# Mutating a minibinder against ATP synthase subunit delta

The target is ATP synthase subunit delta from Marinobacter nauticus.

Target sequence: MAELTTLARPYAKAVFDAAQDQNAVDQWDQALAFAAQVAADQEVKNILANPGLSEQRKAELFAECFEEPLPEALRNFLLILAENKRLALLPEISALFRLYRADLEKSVHLTIDTAFDLSADEQQKLIDALSKKLERKVELETTVDQSLIGGVIVRTGDLVIDASVRGKLARMARALGS

Starting binder sequence: GKSLKERGEEQMRKLDEYFERKAKEEGLEGLPPSFEEIIKYVIEILFEIFMEEENEKRAESILEAMILLFEYLQQ

Computed backbone of the complex, before any changes:
């Protein structure tokens, strides 16, 4: 027997990808969380189980619970769920959506410039090990820059960690005065 | 003098001592990664690459990067 999470996963991935495409992950998260609350309500569950109502009518009644108009793509998603008799998966869909959202927000963007060569395998090892140690997705770009003379420069967001020989020499030159 | 591998291992002992002292002083558990933790992890990964490297000149370059990162950490 398939677990509810297994049944929900393809729907959660699809709706998350659509929300990303529209740059509306925050908005859709809030709407899906509310939809999950509505779907968990006992009176709503009774309506959804009523064989006297068409799936289209159930979807319309479900959509009427929302105070503001849903984005068209999200409304269509809910209609698809209703047609497949999957509205009860909304709590799991919302939970997975939030996991995907949290994972996206934990991404770390790094650039690393080295004075020495890094092979493709070593670059991948750096990505994999950093992701594991940081418990986050790491987006890494690496460059070999011989002008550093030695060492590395690590950049993340607005931070620059200049641990190069070039940087050390420049700081020493400034300390000696102009 | 010390072999290249002994110098690499010494650098890792210095890094471990630095963070053990910082953890006792500041209680860093459970915080979002700081730039200091990023430096620590880069040094640790470079050390793994360093210990497998057979080319002595390249190993010296990697060790130099580890030393410079640790110096930055101590500023």
């Amino acid at each position: 027997m398939a677990e509810l999470t297994t049944l929900a996963r393809p729907y959660a991935k699809a709706v998350f990808d659509a929300a990303q495409d529209q740059n509306a992950v925050d908005q859709w998260d809030q709407a899906l969380a509310f939809a999950a609350q509505v779907a968990a309500d006992q009176e709503v569950k009774n309506i959804l189980a009523n064989p006297g109502l068409s799936e289209q009518r159930k979807a319309e009644l479900f959509a009427e619970c929302f105070e503001e108009p849903l984005p068209e793509a999200l409304r269509n998603f809910l209609l698809i769920l209703a047609e497949n008799k999957r509205l009860a998966l909304l709590p799991e869909i919302s939970a997975l959506f939030r996991l995907y959202r949290a994972d996206l927000e934990k991404s770390v963007h790094l650039t690393i410039d080295t004075a020495f060569d890094l092979s493709a395998d070593e670059q991948q090892k750096l990505i994999d090990a950093l992701s594991k140690k940081l418990e986050r997705k790491v987006e890494l770009e690496t460059t070999v820059d011989q002008s550093l003379i030695g060492g590395v420069i690590v950049r993340t967001g607005d931070l620059v960690i200049d641990a190069s020989v070039r940087g050390k020499l420049a700081r020493m030159a400034r300390a000696l005065g102009s | 003098g010390k072999s290249l591998k002994e110098r690499g291992e010494e650098q890792m002992r210095k890094l471990d001592e630095y963070f053990e002292r910082k953890a006792k002083e500041e209680g860093l558990e459970g915080l979002p990664p700081s730039f200091e933790e990023i430096i620590k992890y880069v040094i640790e990964i470079l050390f793994e690459i360093f210990m497998e490297e057979e080319n002595e000149k390249r190993a010296e370059s990697i060790l130099e990067a580890m030393i410079l990162l640790f110096e930055y950490l101590q500023q």

All structures and outcomes here are computed predictions of the binding interface, not measurements.

## Step 1: S34P

What happens when binder S34, in the loop just before helix 2, becomes proline?

Result: Predicted affinity is higher. Neither residue has a lasting contact with the target, and neighbouring binder P33 loses its contact with target L134, so the contacts do not explain the gain. Proline may help by stiffening the entry to the helix. This variant becomes the parent sequence, the best design so far, on which new mutations are made.

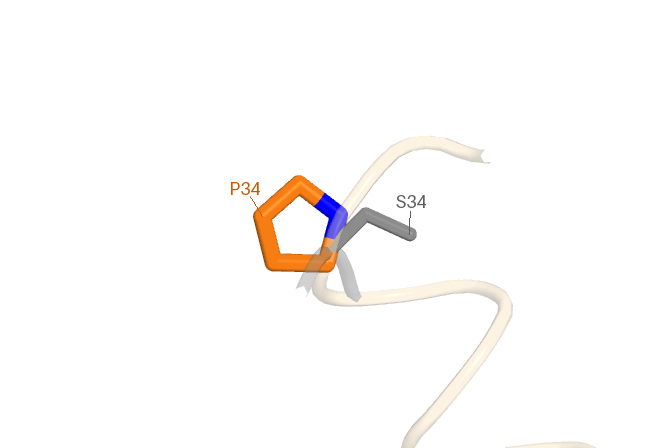
S34P, with the old side chain gray and the new one orange; target residues, blue in these close-ups, are too distant to appear here. These views use one predicted model apiece and draw its polar contacts as dashes; a bond that most other predictions lack is treated as absent in the text.

## Step 2: L68F

Binder L68, on helix 3, rests against target A163 and S164. How does a larger, aromatic phenylalanine fare there?

Result: The design ranks worse, and L68 stays. F68 keeps both contacts and reaches target V165, while binder A65 gains contact with target V152. Touching more of the target is no guarantee of a better fit, and the rigid ring may suit this surface less well than leucine.

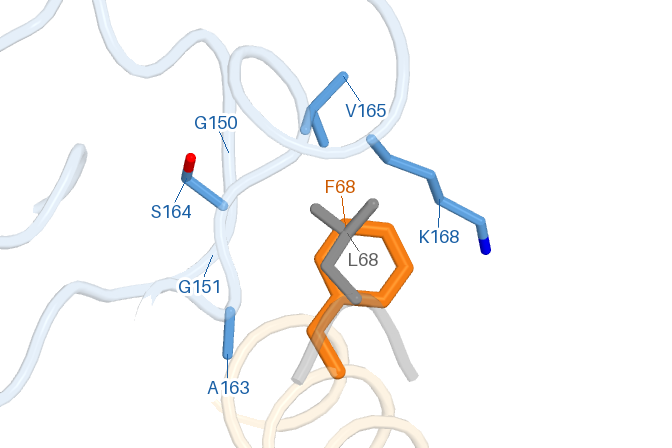
L68F beside target G150, G151, A163, S164, V165 and K168.

## Step 3: I45V/L68S

What if two binder side chains shrink together, I45 on helix 2 to valine and L68 to serine?

Result: Predicted affinity is lower, so neither mutation is kept. V45 still meets target L126 and A129 but no longer reaches L130, and S68 keeps target A163 but loses S164. Binder Y72 also loses its hydrogen bond to the target V160 backbone, although binder A65 gains target V152. Reduced nonpolar contact is a plausible cause, but the cost cannot be assigned to either mutation alone.

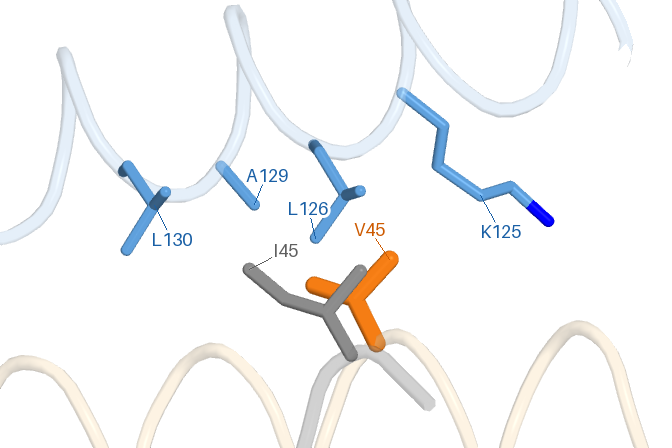
I45V with target K125, L126, A129 and L130.

## Step 4: L68N

Asparagine is close to leucine in size but ends in a polar amide. What does it do at binder position 68?

Result: It ranks worse than the parent sequence and is dropped. N68 stays against target A163 and forms hydrogen bonds with that residue's backbone and with target K168, but the S164 contact disappears. In this pose, the new bonds may not repay the lost contact and the cost of taking an amide out of water.

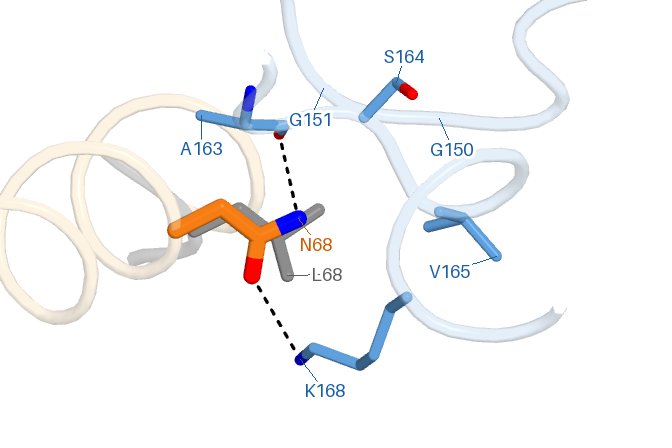
L68N among target G150, G151, A163, S164, V165 and K168.

## Step 5: S61N

Binder S61, on helix 3, lies against target F116. Does changing it to asparagine matter?

Result: Predicted affinity is about the same, and S61 is retained. N61 meets the same aromatic ring as serine does, and its larger amide finds no new partner.

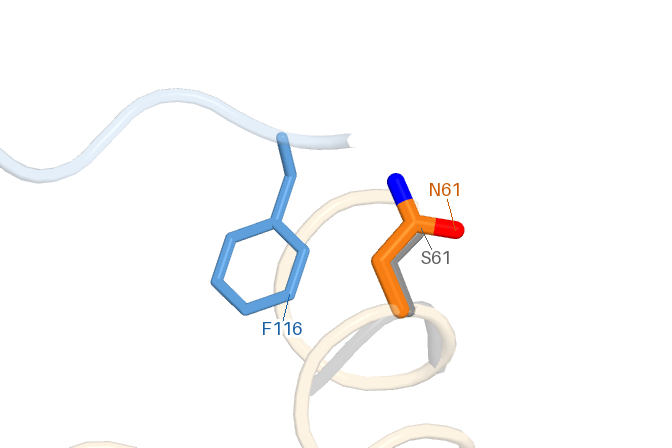
S61N next to target F116.

## Step 6: S61N/E64Q

What if S61N is paired with E64Q, which removes a negative charge one turn further along binder helix 3?

Result: The ranking is essentially unchanged, and the pair is not carried forward. N61 again lies against target F116. Q64, like the glutamate before it, only grazes target G150, G151 and V165, which suggests that the charge matters little here.

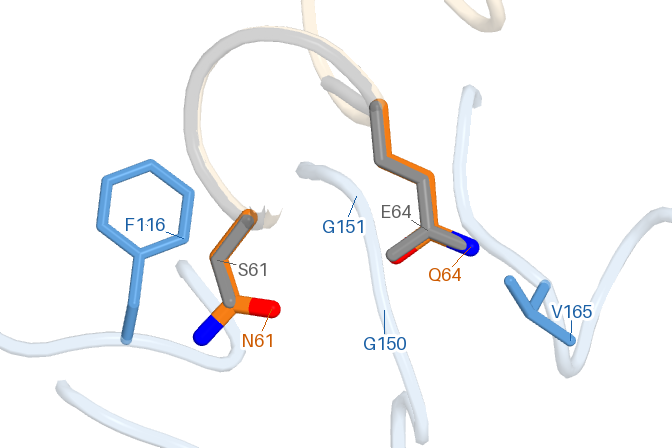
S61N/E64Q with target F116, G150, G151 and V165.

## Step 7: L68K

How does lysine, long and positively charged, compare with leucine at binder position 68?

Result: Lysine gives a lower predicted affinity and is set aside. It touches target G151 and A163, and binder A65 gains target V152, but the contact with target S164 is lost. The new charge also sits near the target's own K168, so repulsion probably contributes.

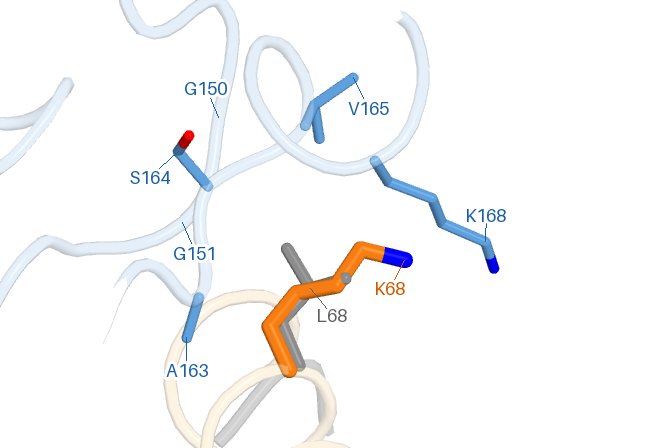
Binder mutation L68K near target G151, A163, S164 and K168.

## Step 8: E64H

What does a histidine ring do in place of binder E64?

Result: The design ranks about level with the parent sequence, which keeps E64. Glutamate brushes target G150, G151 and V165, whereas histidine brushes only V165. Binder L68 also loses target S164 without an evident penalty, so losing that contact is unlikely to explain the results at position 68 by itself.

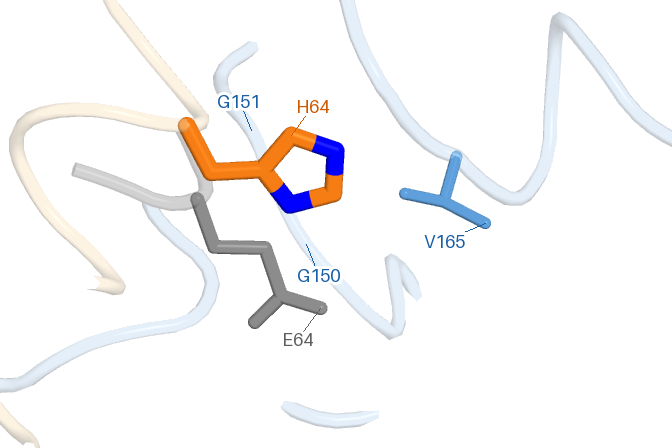
E64H with target G150, G151 and V165.

## Step 9: L68Y

Tyrosine combines an aromatic ring with a hydroxyl group. How does it fare in place of binder L68?

Result: The variant ranks worse, and leucine remains. Y68 keeps target A163 and trades S164 for V165, with no hydrogen bond to the target. Together with L68F, this suggests that a bulky ring is a poor match for the site.

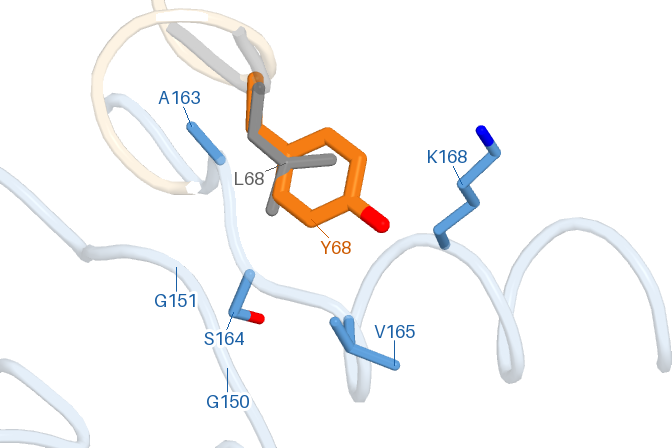
L68Y beside target G150, G151, A163, S164, V165 and K168.

## Step 10: E48L/Y72L

What follows when leucine replaces both E48 on binder helix 2 and Y72 on helix 3?

Result: Predicted affinity falls, and both mutations are discarded. E48 only skims target K125, and L48 has no stable partner. Y72 lies against target I161 and D162 and hydrogen-bonds to the V160 backbone, all of which L72 exchanges for contact with target A163. Binder I38 picks up target I161. Losing the tyrosine's interactions is the likelier cause, though neither mutation is tested alone.

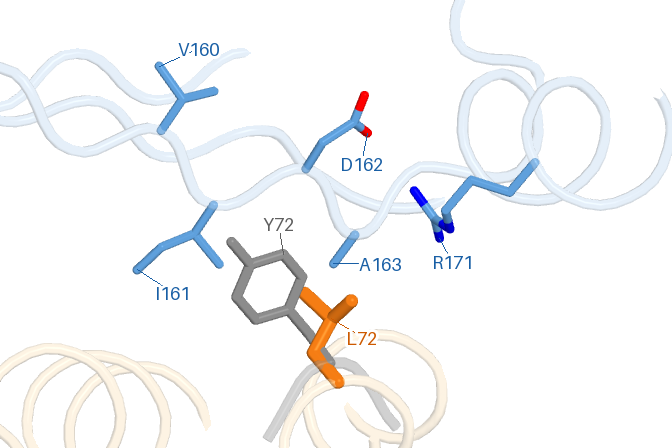
Y72L with target V160, I161, D162, A163 and R171.

## Step 11: E54G/Q74T

Binder E54 sits in the loop between helices 2 and 3, and Q74 near the end of helix 3. What comes of changing them to glycine and threonine, respectively?

Result: The design ranks better and becomes the parent sequence. Neither position holds a steady contact with the target before or after, but the binder shifts its pose. Binder F35 gains contacts with target V154, R155 and T156. Meanwhile, the salt bridges from binder E44 to target K133 and from binder E52 to target K125 disappear, as does the contact between binder I49 and target E122.

Seating F35 more fully against the target's strands may outweigh those losses. Glycine could allow the shift by loosening the loop, but the mutations arrive together, so neither can take the credit.

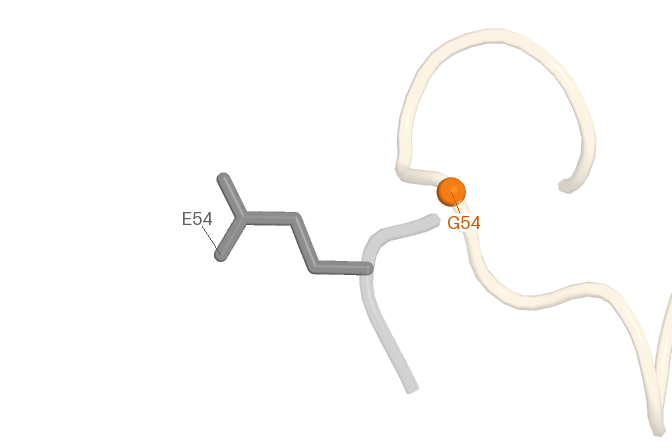
E54G, with no target residue near enough to be drawn.

## Step 12: I39T

Binder I39, on helix 2, touches the nonpolar target residues V154 and I161. What is the effect of a smaller, more polar threonine?

Result: Predicted affinity rises, and I39T joins the parent sequence. T39 touches the same residues, so the contacts leave the gain unexplained. Threonine branches next to the backbone as isoleucine does, and it may simply fit the space more comfortably.

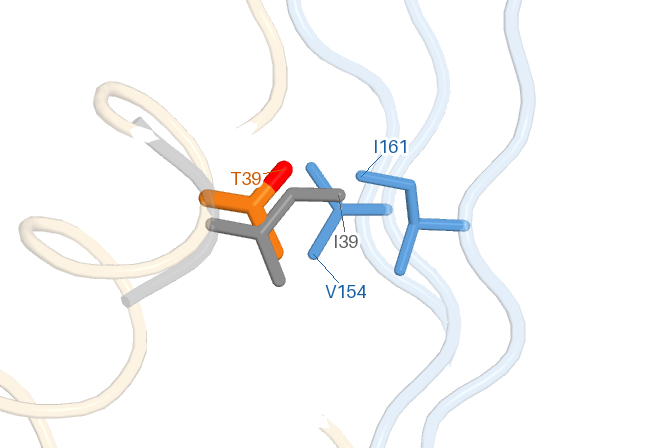
I39T against target V154 and I161.

## Step 13: L68N

The parent sequence has acquired I39T/E54G/Q74T since step 4. How does asparagine at binder position 68 fare in this setting?

Result: This time it ranks about the same, and L68 is kept. Leucine now contacts target A163, S164 and K168. Asparagine lies against A163 and K168 and hydrogen-bonds to the backbones of A163 and S164, which may offset the loss of nonpolar surface. A mutation's effect can depend on the sequence and pose around it.

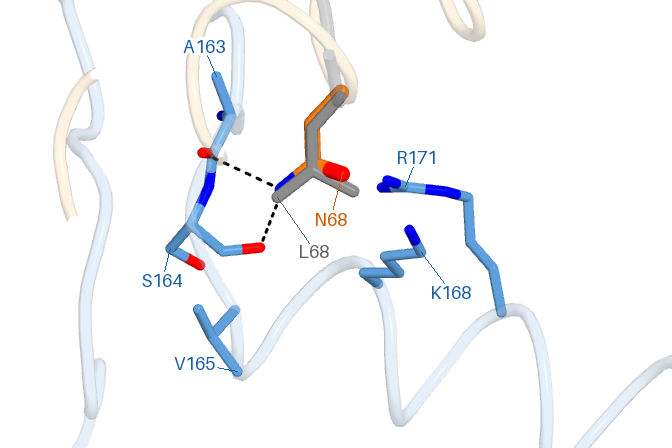
L68N with target A163, S164, V165, K168 and R171.

## Step 14: S61E

Binder S61 now hydrogen-bonds to the backbone of target G151 through both its side chain and its own backbone. What happens when it becomes glutamate?

Result: Predicted affinity hardly moves, so serine stays. E61 gives up those bonds and leans on target F116, while binder F50 gains contact with target E122. The gains and losses appear to balance.

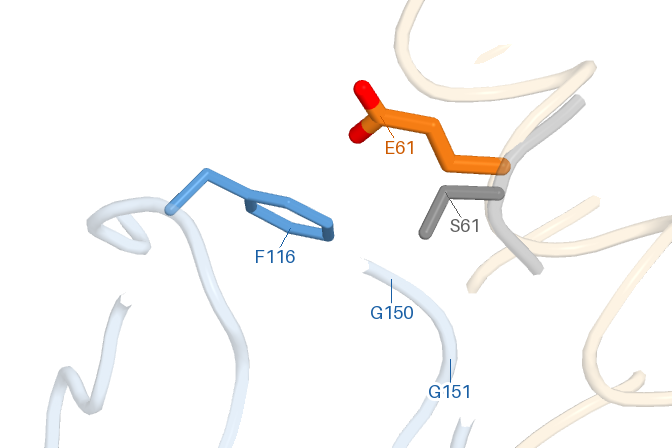
S61E with target F116, G150 and G151.

## Step 15: E29Q

Does it matter if binder E29, in a loop, loses its charge by becoming glutamine?

Result: There is no appreciable change in ranking, and the mutation is not adopted. Neither residue makes a persistent contact with the target. Binder L69 gains contact with target I161, without evident benefit.

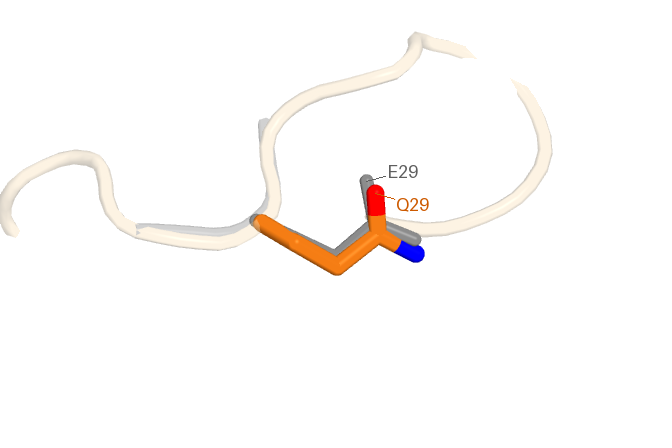
E29Q, with no target residue close enough to show.

## The final design and what the target wants

The best design carries S34P/I39T/E54G/Q74T. It ranks far better than the starting binder, and its interface is predicted with confidence.

Final binder sequence: GKSLKERGEEQMRKLDEYFERKAKEEGLEGLPPPFEEITKYVIEILFEIFMEEGNEKRAESILEAMILLFEYLTQ

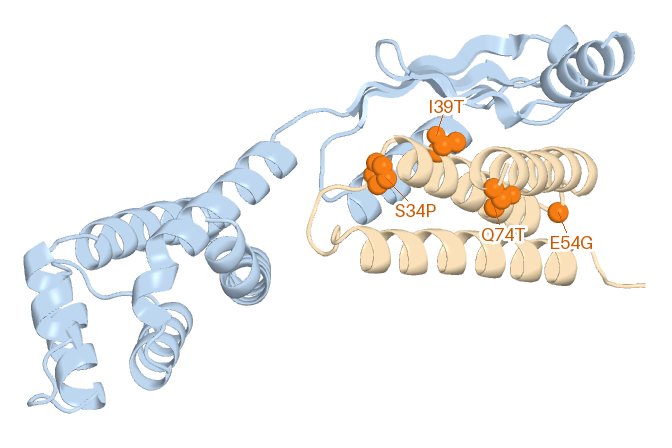
The final complex, with the target pale blue, the binder pale orange and the side chains that differ from the start as orange spheres.

The predictions favor a largely nonpolar face on binder helix 2. An aromatic F35 lies across target V154 to T156 and L159 to I161, and beside it threonine is preferred to isoleucine at position 39. Binder I38, Y41, V42, I45, L46 and I49 cover a surface that includes target L110, I112, L118, L126, L130 and L134, while binder F50, R58 and I62 gather around target F116. Most of these positions are never mutated, so their roles rest on the modelled contacts.

On helix 3, the predictions favor a medium-sized side chain at position 68, facing target A163 and S164. Nothing tried beats leucine, and asparagine matches it only in the later parent sequence. Aromatic rings and a positive charge there rank worse in the earlier pose, the only one in which they are tried. Keeping the bulk of binder I45 and the ring of Y72, which meets target I161, also looks preferable, though that evidence comes from paired mutations. Binder positions 29, 61 and 64 tolerate the substitutions tried without gaining from them.

Finally, the predictions favor P34 and the G54/T74 pair, which have no steady contact with the target. Such positions may govern how the nonpolar face settles, and a pose can rank better even when it gives up salt bridges.